# Reading a Nanobody Interface on a DUF3291 Domain Protein

The target surface covered here is a helix that runs into a loop. The helix offers greasy side chains beside charged and polar ones, and the loop exposes backbone that a binder can hydrogen-bond. The target is a DUF3291 domain-containing protein from Pseudomonadota, and the binder is a nanobody.

Target sequence: MAILAQFDLVKPKHLKSDPRMDGFYSSTAYVNGLADAHPGFIWREVQDNQQLLDELWGEGYLYTLSLWKSPAALKDFLYKTPHNDFRLRGAEWFLPISKPRVVMWWVDEGHIPTLYEAHQRLQLLWEIGPSREAFDLKSSESAMVLS

Starting nanobody, the first baseline: QVQLVESGGGLVQAGDSLRLSCAASGRTFGIYADGWFRQALGKEREFVAVITWDSGLTYYTDSVKGRFTISRDNAKNTVYLQMNSLKPEDTAVYYCARLTKPSRGGGLEPEAFDYWGQGTQVTVSS

Predicted complex (target, then binder):
């Protein structure tokens, strides 16, 4: 059975020590708890991979990497839980990124995605647009038909 | 107009190698990717490999990873598929294809590619 992988890349406006980032960093445990408790949640990356992230995208980025039962479950978490309030504040904390910064793809049960895998999938989305192998939330309805 | 012409197919034994070539001609702006597909007798055409135009990123279907390599020679306007350690299951007509529009959700499906070659037969005997 196919499982949804999701990778999200953000670039903070300010250093972690800057009080303007307090709303973001003080909320992360709460938001992670909302995800962990969601009926469609499977797994999220908790290891510190900052060195590899810097090598792949350059310094100054943060990321999330997670597994969900379906695009519908992920959309429900993002938009229909208190996570939505956190999401709407994103412009306070993160620089805009002109290229896509969120990518999804299908994995088999038991597969744990890697940052290298996420990098390849995001690059596919950037260069050829949405596909079964790399899609975004807007195109996720088409990807469900194709899976 | 774009024309794609495959070559390099043939009959080989399991474990052998072949290199397919896809010569492109004509003018096209907005090239996004070149790829290889294959169609075995009685089966649907399936994705094999793609190389993207901007970064040269390569992506492969699982059954060929580690055995096949896609590459591009821009000076010759030619895309290659190096096929090593061939198996009887690789027997198919191999097609070169070009993507000239951004995908809207089926980017590695045959329907997303707008230019196609006529195909070259690869037969791998046991």
């Amino acid at each position: 059975m196919a499982i949804l992988a999701q990778f999200d890349l953000v670039k903070p406006k300010h250093l972690k020590s800057d009080p303007r980032m307090d709303g973001f960093y003080s909320s992360t445990a709460y938001v992670n708890g909302l995800a962990d408790a969601h009926p469609g949640f499977i797994w999220r990356e908790v290891q510190d991979n900052q060195q590899l992230l810097d090598e792949l995208w350059g310094e100054g980025y943060l990321y999330t990497l997670s597994l969900w039962k379906s695009p519908a479950a992920l959309k429900d978490f993002l938009y229909k839980t208190p996570h939505n309030d956190f999401r709407l504040r994103g412009a306070e904390w993160f620089l805009p990124i002109s290229k896509p910064r969120v990518v999804m793809w299908w994995v088999d049960e038991g597969h744990i995605p890697t940052l290298y895998e996420a990098h390849q999938r995001l690059q596919l989305l950037w260069e050829i647009g949405p596909s079964r192998e790399a899609f975004d939330l807007k195109s996720s309805e088409s990807a469900m038909v194709l899976s | 107009q774009v024309q794609l012409v495959e070559s390099g197919g043939g009959l080989v034994q399991a474990g052998d190698s072949l290199r397919l070539s896809c010569a492109a001609s004509g003018r096209t702006f907005g090239i996004y990717a070149d790829g290889w597909f294959r169609q075995a007798l009685g089966k649907e055409r399936e994705f094999v490999a793609v190389i993207t135009w901007d970064s040269g990123l390569t992506y492969y279907t699982d059954s060929v990873k580690g055995r096949f390599t896609i590459s591009r020679d821009n000076a010759k306007n030619t895309v290659y598929l190096q096929m090593n350690s061939l198996k009887p299951e690789d027997t198919a007509v191999y097609y070169c294809a070009r993507l000239t529009k951004p995908s809207r959700g089926g980017g590695l499906e045959p329907e997303a590619f707008d230019y196609w070659g006529q195909g070259t037969q690869v037969t791998v005997s046991s």

Numbering simply counts along each chain, not by an antibody scheme. On the target, the helix part of the site includes Gln120, Arg121, Gln123, Leu124, Glu127 and Ile128; the loop runs from Gly129 to Glu133. The binder reaches them mainly with CDR2 and CDR3. Every structure and every binding effect below was calculated; none was measured.

## 1. Glu109→Val

Would the CDR3 mutation Glu109→Val hurt how this binder sticks to the target?

Yes, it's predicted to hurt, so the baseline stays. Glu109 forms a salt bridge with target Arg132. Valine has no charge to offer that arginine, which probably contributes to the loss, though the model settles on no reliable placement for Val109.

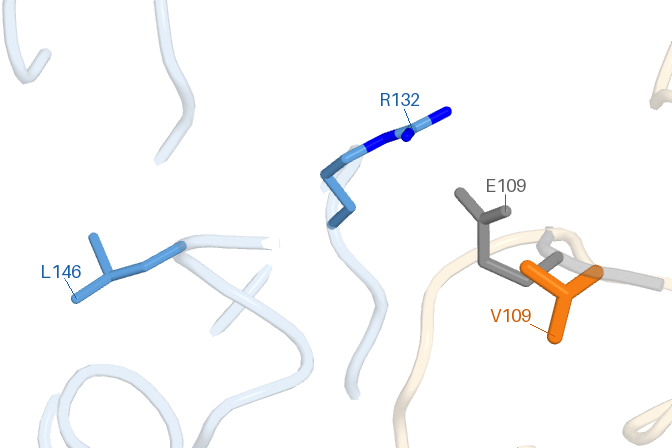
Close-up of Glu109→Val, with the old side chain gray, the new one orange, and target Arg132 and Leu146 blue. Here and below, any dashes link polar atoms that lie close in one sampled model; the text counts only contacts that most of the models share.

## 2. Tyr59→Arg/Ser103→Asp

Does Tyr59→Arg in CDR2, joined by Ser103→Asp in CDR3, give the target a stronger partner than the baseline?

No, a weaker one is predicted, and the baseline stays. Tyr59 packs on target Gln120, Arg121, Leu124 and Glu133 and hydrogen-bonds Arg121. Ser103 pairs backbone to backbone with Ile128, while its side chain bonds the backbone of Pro130. Neither new residue is placed with confidence. Losing the aromatic ring at 59 may matter, but the two mutations can't be separated.

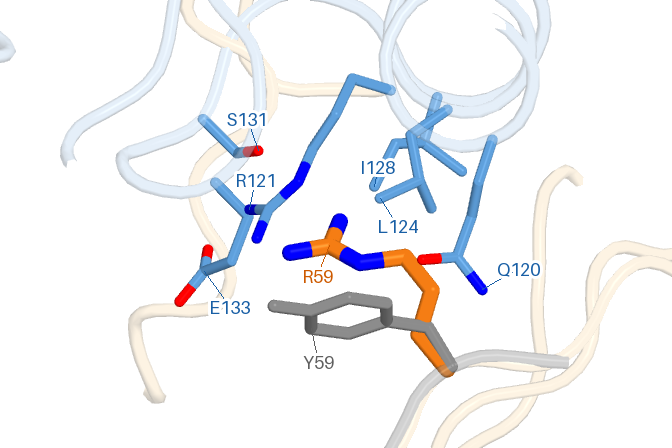
Close-up of Tyr59→Arg, laid onto the earlier design's pose, with target residues including Arg121, Leu124 and Glu133.

## 3. Ser103→Ala/Gly107→Ala

Is the CDR3 pair Ser103→Ala/Gly107→Ala a gain-of-affinity substitution?

Yes, predicted affinity improves, and this candidate becomes the baseline. Ala103 gives up the side-chain bond to Pro130 but keeps its backbone pairing with target Ile128. Ala107 keeps its backbone pairing with Pro130 and now also packs on Ile128; that added methyl contact may help. The Glu109 salt bridge to Arg132 disappears, yet the design still gains overall. The pair was tried only together.

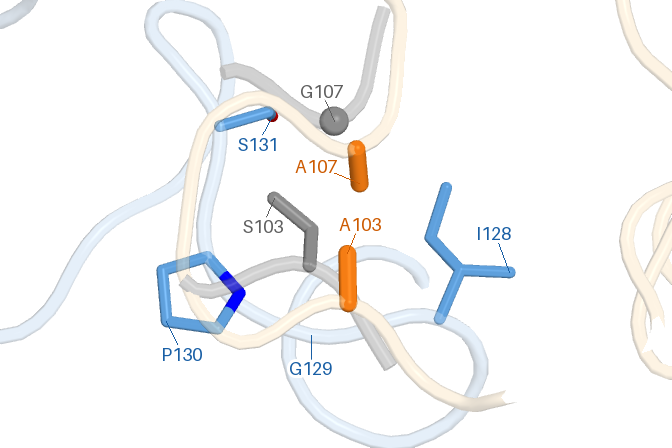
Close-up of Ser103→Ala and Gly107→Ala beside target Ile128, Gly129, Pro130 and Ser131.

## 4. Tyr32→Ala

Would the Tyr32→Ala variant, changed in CDR1, outcompete the baseline for the target?

Yes, plausibly it would, according to the prediction, and it is carried forward. Tyr32 only grazes target Glu127 and Ile128, and so does Ala32. The modelled gains lie elsewhere: Ser55 packs on Gln123, Tyr59 adds a hydrogen bond to Glu133, and Pro102 packs on Glu127. Perhaps removing a bulky, little-used ring lets its neighbours settle closer.

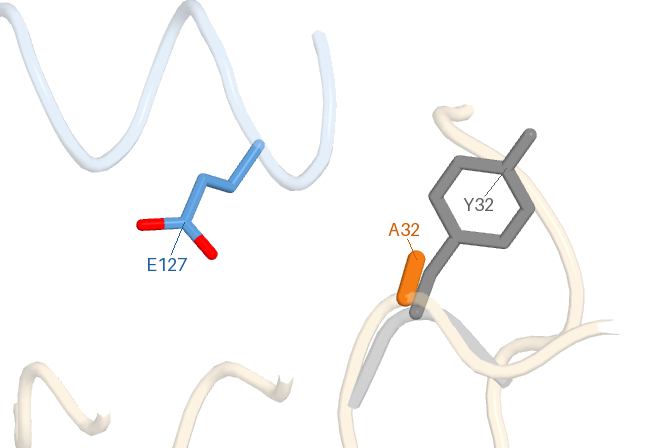
Close-up of Tyr32→Ala near target Glu127.

## 5. Ala107→Val

Would Ala107→Val, in CDR3, hurt how this binder sticks to the target?

Yes, it's predicted to hurt badly, and the baseline stays. Ala107 packs on target Ile128 and pairs through its backbone with Pro130. Val107 gets no dependable placement. Valine is bulkier, so the likely problem is space: a methyl fits here, but a branched side chain may not.

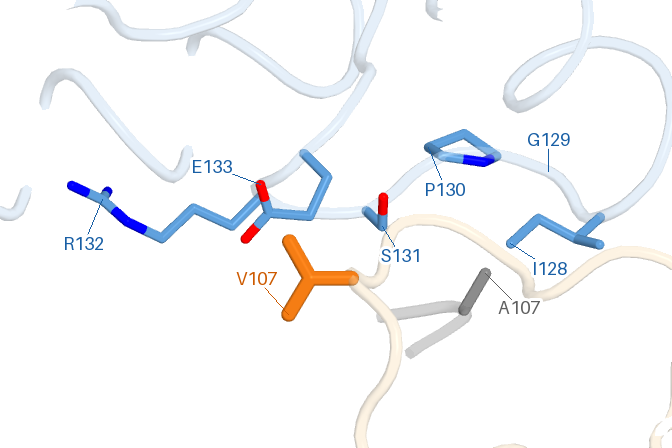
Close-up of Ala107→Val, laid onto the earlier design's pose, with target residues including Ile128, Gly129 and Pro130.

## 6. Leu57→Ile/Leu99→Gln

Does Leu57→Ile in CDR2, with Leu99→Gln in CDR3, make a stronger partner than the baseline?

No, a much weaker one is predicted, and the baseline stays. Leu57 packs on target Gln120, Gln123 and Leu124; Ile57 keeps only Gln123. Gln99 still packs on Ile128, as Leu99 did. Tyr59 also loses its packing on Gln120 and its hydrogen bond to Arg121. Reduced packing in CDR2 may contribute, but the contacts don't say which mutation is responsible.

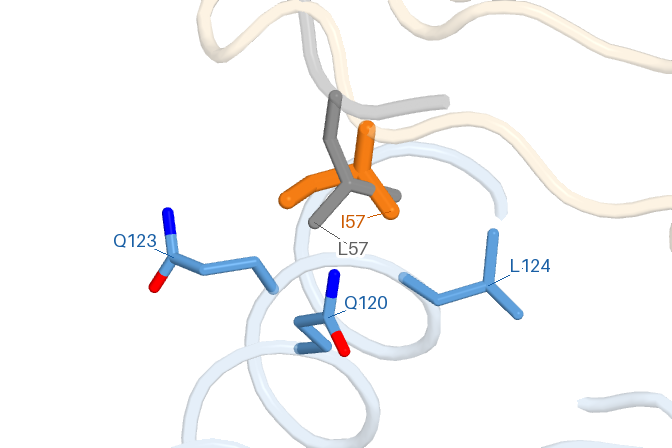
Close-up of Leu57→Ile beside target Gln120, Gln123 and Leu124.

## 7. Leu57→Tyr/Ala103→His/Ala107→Ser

Is Leu57→Tyr/Ala103→His/Ala107→Ser, one CDR2 mutation and two in CDR3, a gain-of-affinity substitution?

No, it is predicted to reduce affinity sharply, and the baseline stays. The baseline's Leu57 packs on target Gln120, Gln123 and Leu124, Ala103 pairs with the backbone of Ile128, and Ala107 touches Ile128 and Pro130. None of the replacements is placed reliably. Tyrosine and histidine are much larger than what they replace, so crowding is a fair guess, with no single culprit identified.

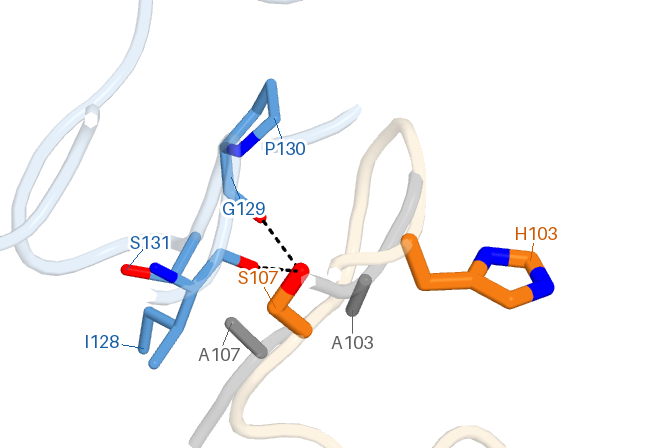
Close-up of Ala107→Ser and Ala103→His beside target Ile128, Gly129, Pro130 and Ser131.

## 8. Pro102→Ser/Leu108→Thr

Would the Pro102→Ser/Leu108→Thr variant, changed twice in CDR3, outcompete the baseline?

No, plausibly it would lose, and by a wide predicted margin; the baseline stays. Pro102 packs on target Glu127 and Ile128, and Leu108 on Ile128, Ser131 and Glu133. The new residues have no trustworthy modelled contacts. Both mutations swap greasy surface for smaller, more polar side chains, which probably suits Ile128 less well.

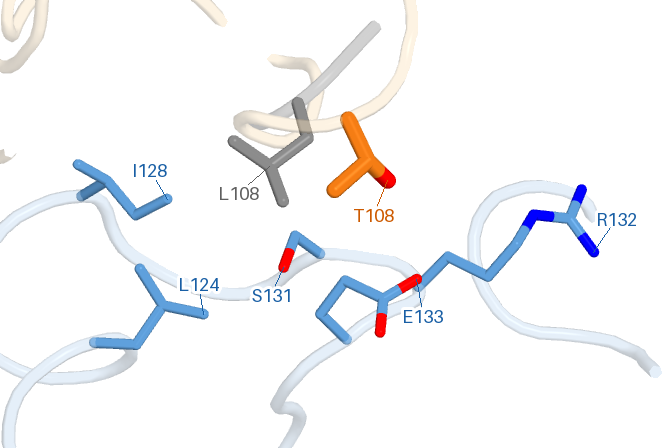
Close-up of Leu108→Thr, with target residues including Ile128, Ser131 and Glu133.

## 9. Thr52→Ile/Tyr59→Arg/Arg104→Ile

Would Thr52→Ile/Tyr59→Arg in CDR2, plus Arg104→Ile in CDR3, hurt how the binder sticks?

Yes, a large loss is predicted, and the baseline stays. Thr52 hydrogen-bonds and packs on target Glu127, Tyr59 covers Gln120, Arg121, Leu124 and Glu133, and Arg104 merely brushes Pro130. No replacement is confidently placed. Isoleucine's side chain cannot hydrogen-bond Glu127, a likely cost, but the three effects remain tangled.

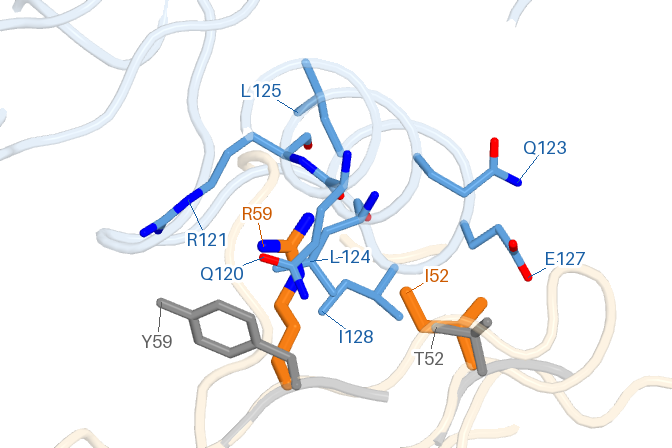
Close-up of Tyr59→Arg and Thr52→Ile, laid onto the earlier design's pose, with target residues including Arg121, Leu124 and Glu127.

## 10. Ser55→His/Gly105→Ile/Leu108→His

Could Ser55→His in CDR2, with Gly105→Ile/Leu108→His in CDR3, yield a stronger partner than the baseline?

No, a far weaker one is predicted, and the baseline stays. Ser55 bonds target Glu127 through both backbone and side chain and packs on Gln123. Gly105 lies lightly against Pro130, while Leu108 packs on Ile128, Ser131 and Glu133. The model gives no firm position for any replacement. Two of these sites exchange small residues for bulky ones, so crowding may be part of the problem.

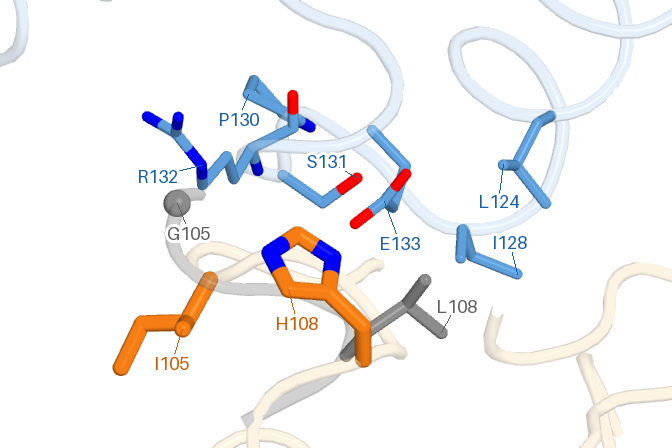
Close-up of Leu108→His and Gly105→Ile, laid onto the earlier design's pose, with target residues including Ile128, Pro130 and Glu133.

## 11. Asp54→Glu/Arg104→Gly/Ala107→Gly

Is Asp54→Glu in CDR2, combined with Arg104→Gly/Ala107→Gly in CDR3, a gain-of-affinity substitution?

No, it is predicted to reduce affinity, and the baseline stays. Glu54 keeps the backbone bond to target Glu127 and packs on it, but remains a negative charge beside a negative charge. Gly107 keeps its pairing with Pro130 and loses its packing on Ile128. Ala103's pairing with Ile128 also goes. The missing methyl at 107 may contribute; the combination hides each share.

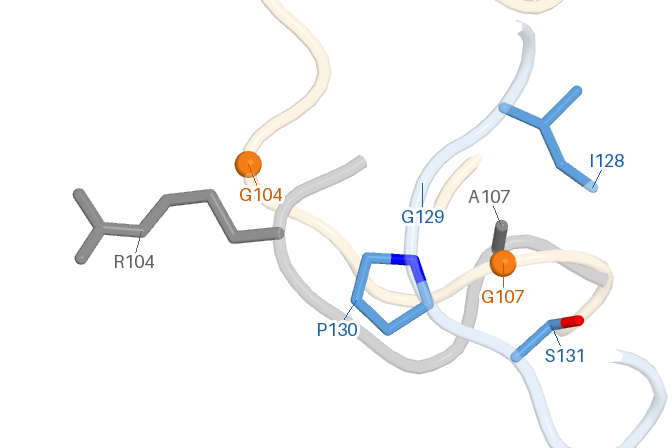
Close-up of Ala107→Gly and Arg104→Gly beside target Ile128, Gly129, Pro130 and Ser131.

## 12. Asp54→Lys/Leu57→Ile/Leu99→Gln

Would a variant with Asp54→Lys/Leu57→Ile in CDR2 and Leu99→Gln in CDR3 outcompete the baseline?

Yes, plausibly it would, by prediction, and it becomes the baseline. Candidate 6 carried the other two mutations on this same baseline and was predicted far worse, so Lys54 accounts for the reversal in that setting. Lys54 keeps the backbone bond to target Glu127 and replaces a like charge with an opposite one, the probable benefit. Ile57 now packs on Gln120, Gln123 and Leu124, and Gln99 on Ile128.

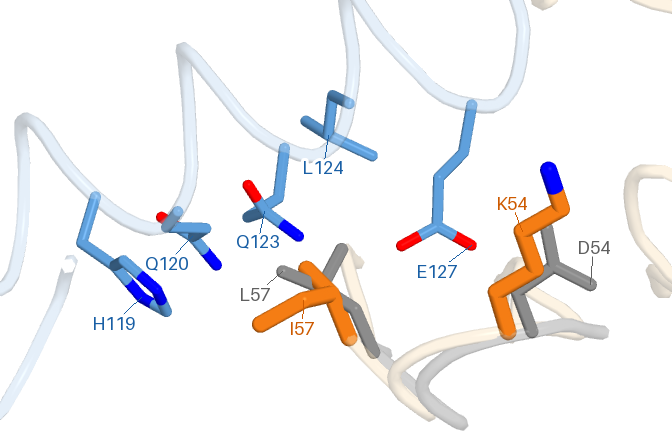
Close-up of Leu57→Ile and Asp54→Lys, with target residues including Gln123, Leu124 and Glu127.

## 13. Tyr59→Glu

Would Tyr59→Glu, in CDR2, hurt how this binder sticks to the target?

Yes, it's predicted to hurt, so the baseline stays. Glu59 gains a salt bridge with target Arg121 and still packs on Leu124 and Glu133. But it sets a negative charge near Glu133 and gives up the aromatic ring, which probably outweighs the new bridge. Thr58 also loses its backbone bond to Gln120.

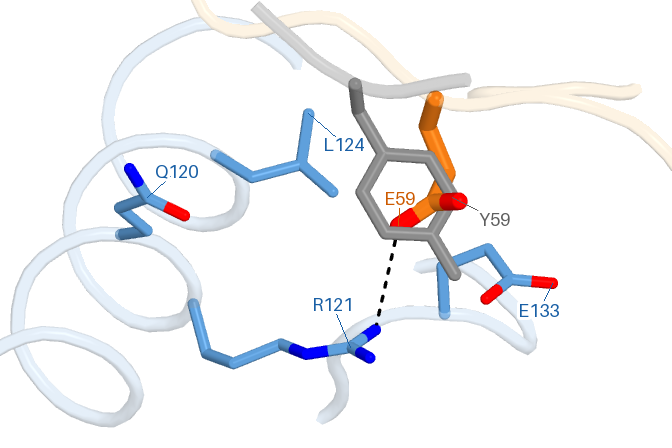
Close-up of Tyr59→Glu beside target Gln120, Arg121, Leu124 and Glu133.

## 14. Ala33→Gly

Does Ala33→Gly, in CDR1, give the target a stronger partner than the baseline?

No, an equivalent one is predicted, and the baseline stays. Both residues make only slight contact with target Ile128, and they differ by a single methyl, so little change is unsurprising. Ala32 gains packing on Ile128, and the Gln99 side chain gains a bond to its backbone, yet neither shifts the prediction.

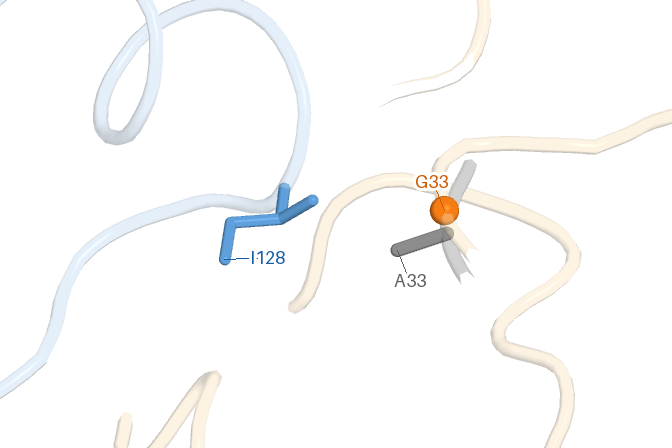
Close-up of Ala33→Gly near target Ile128.

## 15. Tyr59→Ser/Gly106→Thr/Ala107→Ser

Is Tyr59→Ser in CDR2, with Gly106→Thr/Ala107→Ser in CDR3, a gain-of-affinity substitution?

No, it is predicted to reduce affinity severely, and the baseline stays. Ser59 keeps only target Glu133, losing Arg121 and Leu124. Thr106 loses its backbone pairing with Pro130. Ser107 actually adds hydrogen bonds to the loop's backbone, but they don't rescue the design. Serine is too small to replace tyrosine's packing, a likely part of the loss.

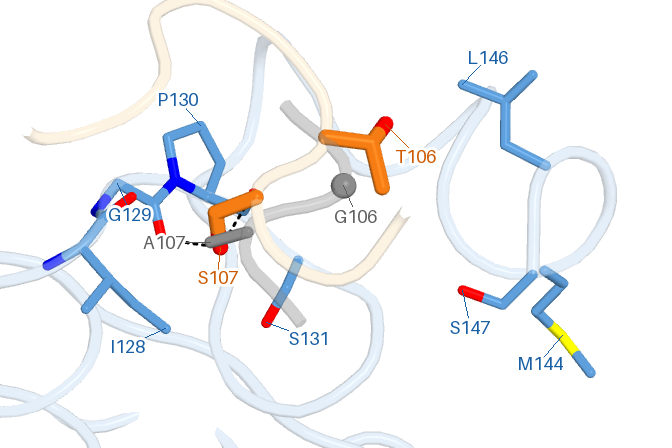
Close-up of Ala107→Ser and Gly106→Thr, with target residues including Ile128, Gly129, Pro130 and Ser131.

## The best design and what this target wants

The best design is candidate 12, predicted to bind far more strongly than the start. It carries Tyr32→Ala, Asp54→Lys, Leu57→Ile, Leu99→Gln, Ser103→Ala and Gly107→Ala.

Final sequence: QVQLVESGGGLVQAGDSLRLSCAASGRTFGIAADGWFRQALGKEREFVAVITWKSGITYYTDSVKGRFTISRDNAKNTVYLQMNSLKPEDTAVYYCARQTKPARGGALEPEAFDYWGQGTQVTVSS

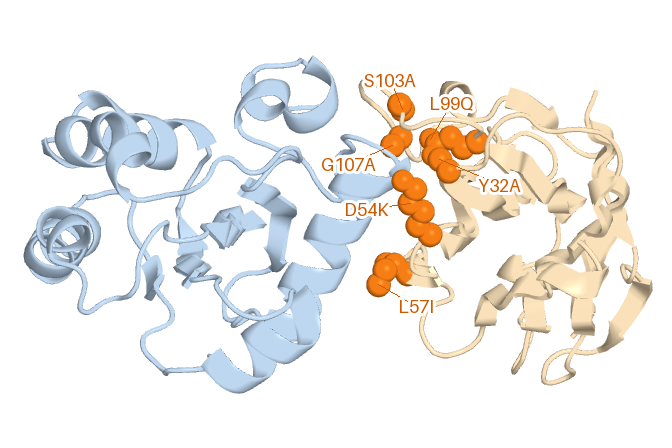
The whole final complex, with the target pale blue, the binder pale orange, and the side chains that differ from the start as orange spheres.

The predictions favor a CDR2 that meets target Glu127 with hydrogen-bonding residues at 52 and 55 and a positive charge at 54. Lysine at 54 has the clearest support; the cases for Thr52 and Ser55 rest on combined mutations. Position 57 suits a medium-sized greasy side chain against Gln123 and Leu124. Position 59 favors tyrosine: arginine, glutamate and serine all accompany losses, though only glutamate was tested alone.

In CDR3, position 107 favors alanine. Valine alone is predicted to be far worse, while glycine and serine lost only in company. Small residues at 103 and 106 keep backbone pairing with Ile128 and Pro130 available, and greasy residues at 102 and 108 appear to suit Ile128. Position 99 tolerates glutamine in the best design. Glu109 is less clear: valine hurt there, yet later gains came without its salt bridge.

What to avoid, then, is negative charge near Glu127, bulk against the loop, and trading Tyr59's ring for a single new charge contact.